Tuning a minibinder against a Meiothermus nucleotidyl transferase domain

The starting design is a helical minibinder of 63 residues that meets its target, a polymerase nucleotidyl transferase domain-containing protein from Meiothermus, with its first and third helices. All structures and binding effects here come from computation, not measurement.

Target: MTIRERILKQLDALSPAQLAELLDDLEARTRPPLNKEAVLALREPIRALAQRYGVERLWLFGSVVRGTAQAGSDVDFLAQFARAKLEDRLDFKEGLEALLGWPVEVVEVAHLHPEVQESIWAEAVEL

Starting binder: REERILRRLRRIFRRFGRLDLYDEFIDDYFEKYGDFDEEKIEEYFYEYYTRLVYEKYYYYYNR

Backbone model:
Amino acid sequence: MTIRERILKQLDALSPAQLAELLDDLEARTRPPLNKEAVLALREPIRALAQRYGVERLWLFGSVVRGTAQAGSDVDFLAQFARAKLEDRLDFKEGLEALLGWPVEVVEVAHLHPEVQESIWAEAVEL
Amino acid sequence: REERILRRLRRIFRRFGRLDLYDEFIDDYFEKYGDFDEEKIEEYFYEYYTRLVYEKYYYYYNR
């Protein structure tokens, strides 16, 4: 019996409420991620949010910029904070997630690992 | 004061989505420094987070 067949068989055991929860999970895993253009269309509210949390400069990078984003991918931002408490980055991340309706990762420039830094900077798009 | 700072860090790990790492982080910190110092533990968190970010993006950029 294939993995697919095993999954389909188990669906028969689920209640309508359980099936609804599973469908929500599956749609979250399989829906297309935001593309670069959709994120850039929100540039002004993104910049306003960044200013609120002390972000001096902001970039979009990763699979969204490369056009290779898959279901389950985060929207990746690189942020230069002037001075920030740990919570400012988390507040900014959560604000971006609320604005975009999509999972977000915020990477701080000061914490960018040297071994990936060149590749990230080569693709980064400043907002 | 110490409990307040530890509670803050635990909340940060929860919001970060890695509450599973909180106890190990605290144990590693005290093993290295032997005392509680808010500035040291925050700096250690940033070093720890840098490693997590590296692991996340390692396979994206190593071909």

On helix 1, binder Arg8 and Arg15 pair with target Glu87, Asp91 and Glu94, while binder Ile12 rests on target Leu86 and Leu90. Helix 3 runs from target Leu86 past Val107 to Glu123, presenting a row of aromatic side chains.

1. The first trial is p.Glu42Gly/p.Tyr58Asn. Binder Glu42 lies against target Leu86, and binder Tyr58 has no lasting contact. Predicted affinity increases sharply over the start, so both mutations stay. Gly42 only grazes target Leu86, and Asn58 grazes target Val116. The binder shifts: its Arg8 reaches target Leu90, Asp91 and Glu94, while its Ile12 leaves both leucines. Removing a side chain may allow this reseating, but neither mutation is tested alone.

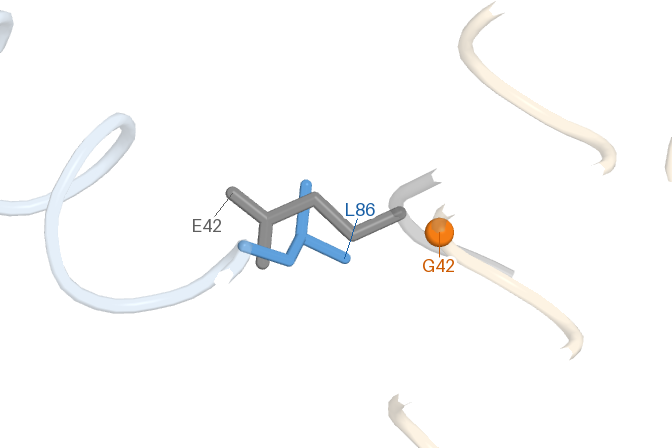
p.Glu42Gly near target Leu86, with the old binder laid onto the new pose, the old side chain gray, the new residue orange and the target blue. Here and below, any dashes link polar atoms that lie close in one sampled model; the discussion ignores those that don't recur across predictions.

2. Next comes p.Ile41Phe/p.Tyr46Asp/p.Thr50Arg/p.Arg63Gln. Binder Ile41 brushes target Leu86, Tyr46 touches target Leu86, Arg89, Glu108 and His111, Thr50 hydrogen-bonds to the target's His111 backbone, and Arg63 is free. The modelled complex is more stable, and all four are kept. Asp46 forms a salt bridge with target Arg89, and both it and Arg50 lean on target His111; the other two positions change little. The new charge pair is a plausible contributor.

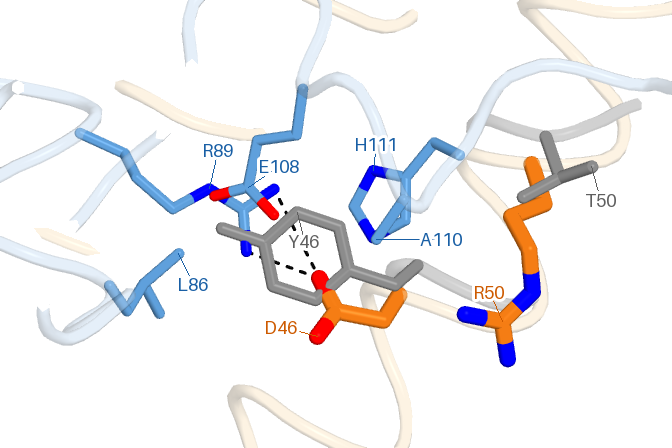
p.Tyr46Asp/p.Thr50Arg with target Leu86, Arg89, Glu108 and His111.

3. In p.Arg8Ile/p.Asn62Phe, the outgoing arginine bridges target Glu87, Asp91 and Glu94, and the asparagine skims target Glu115 and Val116. Predicted binding shows no gain and no loss, so the best design so far stands. Ile8 still lies on target Leu90 and Glu94, and Phe62 meets target Glu115. Binder Arg4 takes over the bridges to target Asp91 and Glu94, which probably cushions the change.

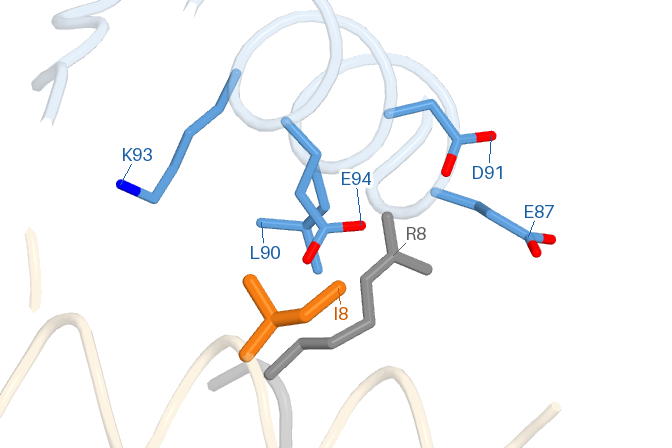
p.Arg8Ile with target Glu87, Leu90, Asp91 and Glu94.

4. The pair p.Glu38Leu/p.Tyr57Phe removes an acid near target Glu87 and a hydroxyl bonded to target Asp76. Computed affinity is maintained, and neither is adopted. Leu38 rests on target Glu87, while Phe57 still covers target Phe61, Asp76 and Val116. The ring seems to matter more than its hydroxyl, though relieving repulsion at 38 could mask a cost.

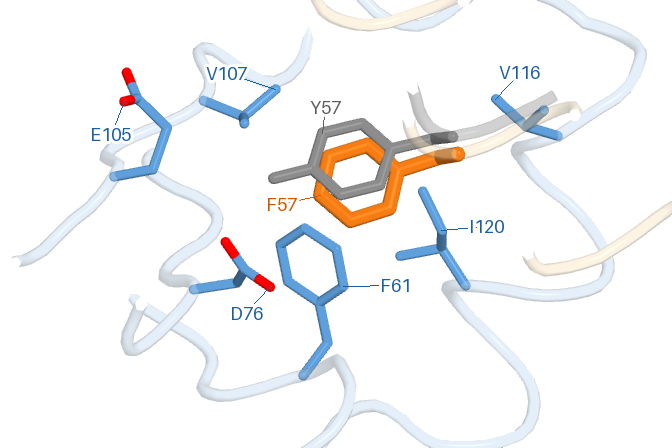
p.Tyr57Phe with target Phe61, Asp76, Val107 and Val116.

5. With p.Ile5Val/p.Tyr57Arg, the binder replaces an isoleucine touching target Glu87 and the ring seated on target Phe61, Asp76, Val107 and Val116. The predicted complex is much less stable, and the pair is discarded. Val5 keeps its contact. Arg57 bridges to target Glu123, but leaves target Phe61 and Asp76 and approaches the positive target Arg66. A salt bridge is probably poor compensation for aromatic packing here.

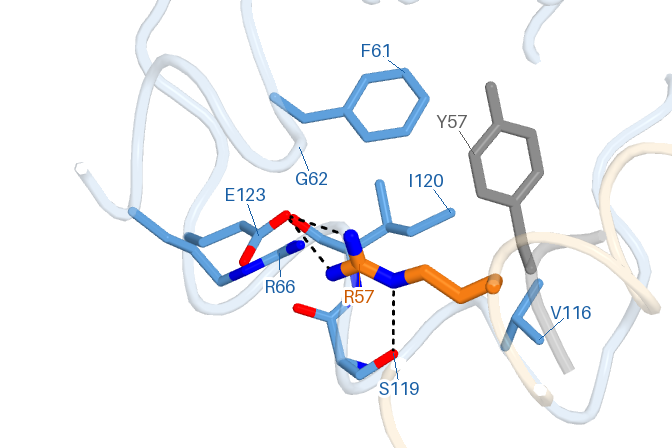
p.Tyr57Arg with target Phe61, Arg66, Ile120 and Glu123.

6. The mutations p.Phe41Ile/p.Gly42Glu restore two starting residues, at positions that just brush target Leu86. This variant is a drop, predicted to bind far worse. Neither restored side chain holds a contact, and helix 1 returns toward its starting arrangement, with binder Arg8 losing target Leu90 and Asp91. These positions may act through how the binder sits.

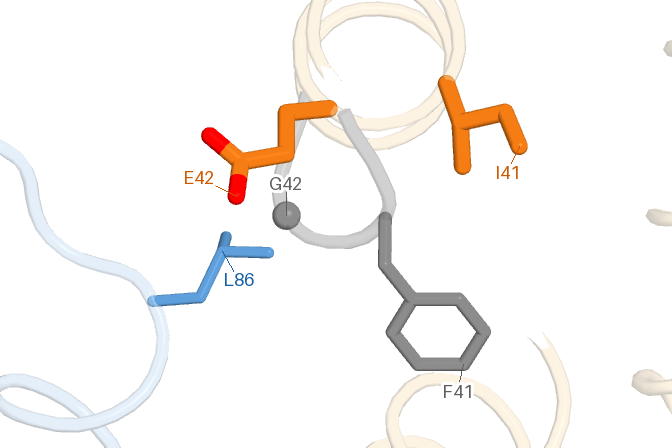
p.Phe41Ile/p.Gly42Glu beside target Leu86.

7. In p.Arg1Asn/p.Tyr60Glu, binder Arg1 starts out paired with target Glu87, and binder Tyr60 has no regular partner. Predicted affinity increases, making this the best design so far. Asn1 makes no lasting contact, and Glu60 sits near target Asp76, a like charge. The contacts do not explain the gain.

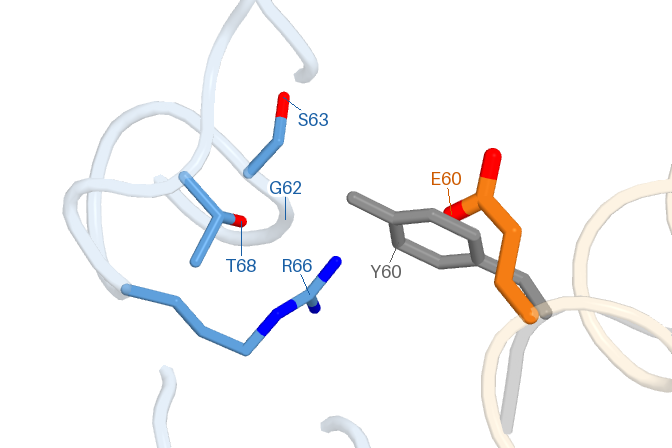
p.Tyr60Glu with target Gly62, Ser63, Arg66 and Thr68.

8. The pair p.Arg8Asn/p.Leu9Ile replaces the arginine bridging target Glu87, Asp91 and Glu94, and a leucine on target Leu86 and Leu90. The modelled complex is about equally stable, so nothing carries forward. Asn8 hydrogen-bonds to target Glu94, and both new residues touch target Leu90. Binder Arg4 again picks up the acids, suggesting that a neighboring helical turn can supply the charge.

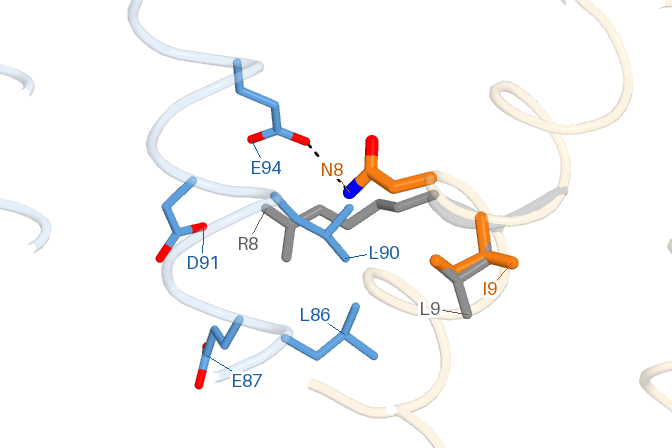
p.Arg8Asn/p.Leu9Ile with target Leu86, Leu90, Asp91 and Glu94.

9. Now p.Ile12Leu/p.Asp46Tyr alters the binder's contact with target Lys93 and its salt bridge to target Arg89. The variant is predicted to bind worse and is dropped. Leu12 makes only glancing contacts. Tyr46 lies on target Arg89 and His111 and hydrogen-bonds to target Glu108, but cannot pair charges. That fits a preference for aspartate, although looser packing at 12 may share the blame.

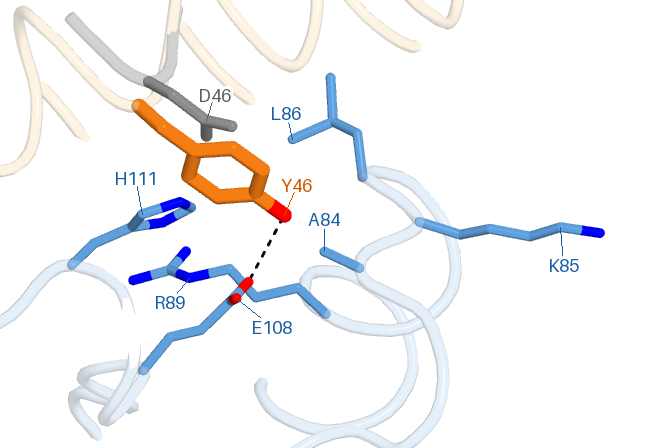
p.Asp46Tyr with target Arg89, Glu108 and His111.

10. Before p.Arg15Leu/p.Tyr54His, binder Arg15 engages target Asp74 and Pro103, and binder Tyr54 lies on target His113 and hydrogen-bonds to Glu115. Computed affinity holds roughly level, leaving the best design so far unchanged. Leu15 finds no partner, and His54 retains only target His113. The lost polar contacts appear dispensable.

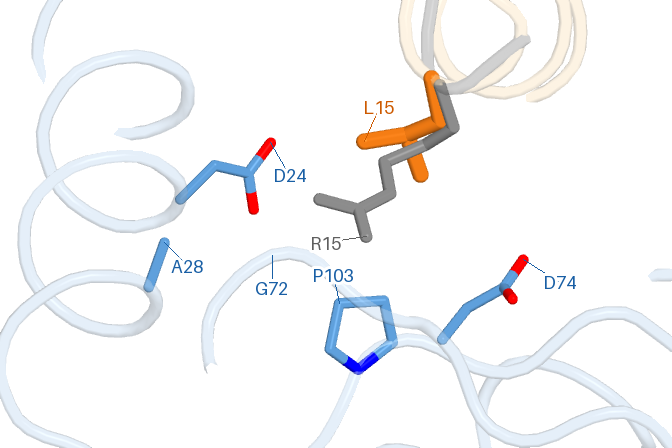
p.Arg15Leu with target Asp24, Asp74 and Pro103.

11. The combination p.Arg8Glu/p.Tyr57Gln reverses the charge facing target Glu87, Asp91 and Glu94, and removes the ring on target Phe61, Asp76, Val107 and Ile120. The predicted complex is less stable, and both are set aside. Glu8 crowds target Glu94, although binder Arg4 again steps in. Gln57 touches only target Val116 and Ile120. Repulsion and lost aromatic packing could each contribute.

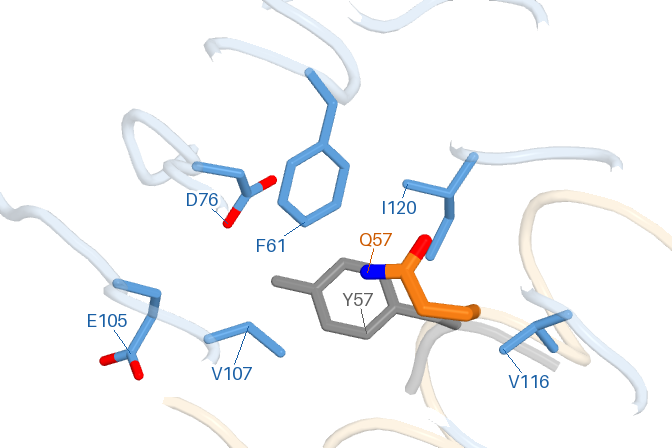
p.Tyr57Gln with target Phe61, Asp76, Val116 and Ile120.

12. In p.Arg10His/p.Tyr49Leu/p.Val53Asn/p.Tyr54Arg, binder Arg10 pairs with target Glu21, Tyr49 hydrogen-bonds to target Glu105 and the Val106 backbone, Val53 sits on target Val107, and Tyr54 meets target His113 and Glu115. This is a drop, with far weaker predicted binding. His10 and Leu49 lose their partners and Asn53 hardly reaches the target, while Arg54 keeps target His113 and bridges to Glu115. Losing hold of the target strand is a likely cause, though four mutations blur the picture.

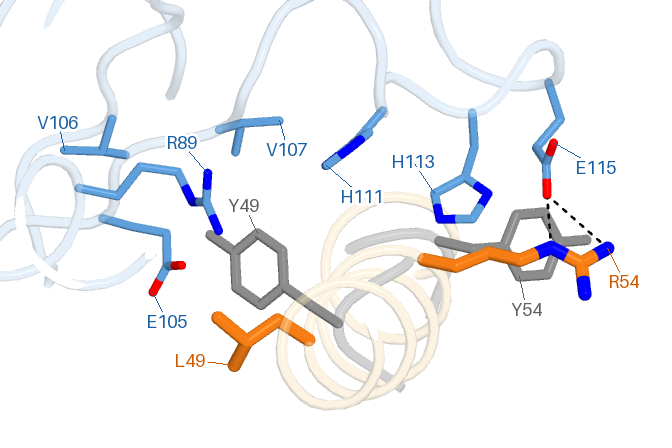
p.Tyr49Leu/p.Tyr54Arg with target Glu105, Val106, His113 and Glu115.

13. Both sites in p.Gly42Glu/p.Phe45Trp face target Leu86, the glycine lightly and the phenylalanine firmly. Predicted affinity is maintained, and the pair is not taken up. Trp45 stays on target Leu86, while Glu42 now touches target Lys85 and Leu86 and bonds to the latter's backbone. Glycine is therefore not essential, and glutamate's effect probably depends on its neighbors, here binder Phe41 and Trp45.

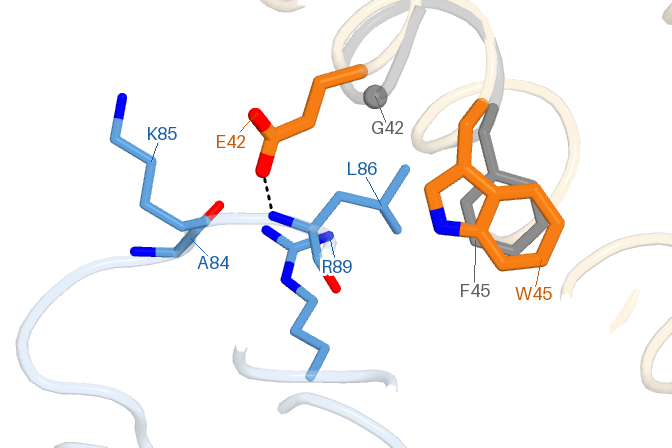
p.Gly42Glu/p.Phe45Trp with target Lys85, Leu86 and Arg89.

14. The set p.Arg8Met/p.Arg11Ser/p.Arg15Met/p.Tyr57Ser removes three arginines, which pair with target Asp24, Asp74, Glu87, Asp91, Glu94 and Glu97, along with the ring on target Phe61. The modelled complex is far less stable, and the set is rejected. No reliable placement emerges, so new contacts cannot be described. Weakening both helices together may leave too little to orient the binder.

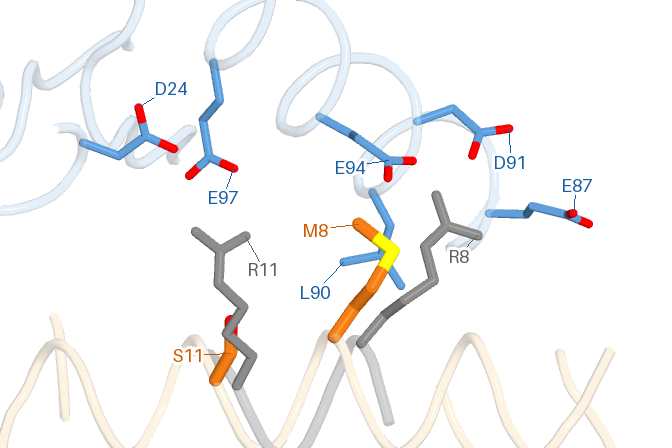
p.Arg8Met/p.Arg11Ser with target Asp24, Glu87, Asp91, Glu94 and Glu97.

15. In p.Ile12Thr/p.Phe16Ile, the outgoing residues rest on target Lys93 and Glu105, respectively. The variant is predicted to bind much worse and is dropped. Thr12 retains target Lys93, but Ile16 loses contact, and binder Arg11 and Arg15 give up their bridges to target Glu97 and Asp74. The larger nonpolar side chains may help position helix 1.

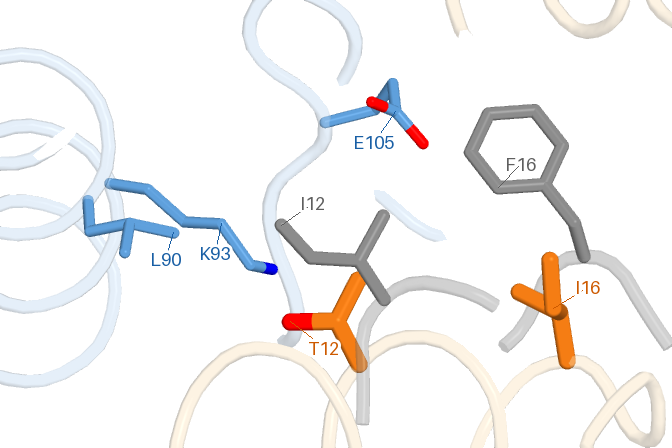
p.Ile12Thr/p.Phe16Ile with target Leu90, Lys93 and Glu105.

16. The pair p.Arg15Tyr/p.Glu60Tyr replaces the arginine on target Asp74 and Pro103 and the acid near target Asp76. Predicted affinity decreases, so neither is kept. Neither tyrosine finds a steady partner. Since leucine at 15 is tolerated in trial 10, and trial 7 improves with Glu60, suspicion falls on position 60, though the contacts offer no mechanism.

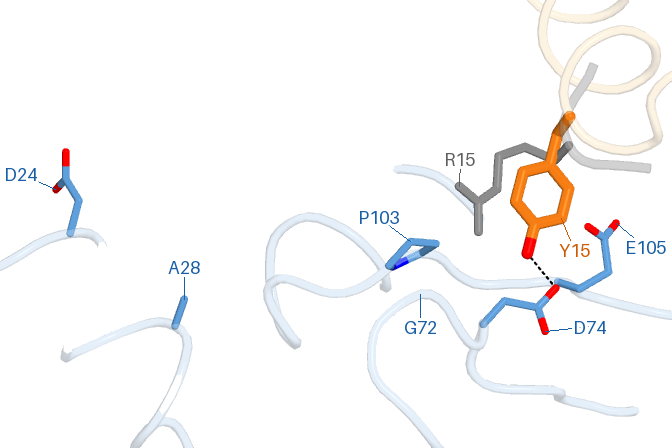
p.Arg15Tyr with target Asp24, Asp74, Pro103 and Glu105.

The overall best is the design from trial 7, which includes the mutations of trials 1 and 2. It is predicted to bind far better than the start, with a confidently modelled interface.

Final binder: NEERILRRLRRIFRRFGRLDLYDEFIDDYFEKYGDFDEEKFGEYFDEYYRRLVYEKYNYEYNQ

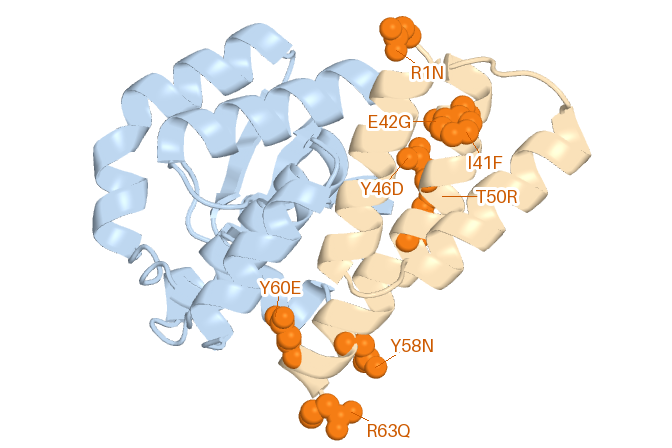
The whole final complex, with the target pale blue, the binder pale orange and side chains that differ from the start as orange spheres.

For this target, the predictions favor an aromatic ring at binder position 57, tyrosine or phenylalanine, over target Phe61 and Asp76. They also favor binder Tyr49 and Val53 along the target's Glu105 to Val107 strand, aspartate at 46 facing target Arg89, and a large aromatic at 45 on target Leu86. Binder Tyr61 reaches target Arg66 and Glu123 but is never varied. Phe41 with Gly42, and Glu60, are worth retaining, although their roles are less clear.

On helix 1, the predictions favor arginines facing the target's acids, with nonpolar support from binder Ile12 and Phe16. Arg8 or Arg15 can be replaced while other arginines remain. The changes to avoid are a nonaromatic residue at 57, an acid at 8, smaller side chains at 12 and 16, and removal of several arginines at once. Every trial combines mutations, so each of these preferences is an inference.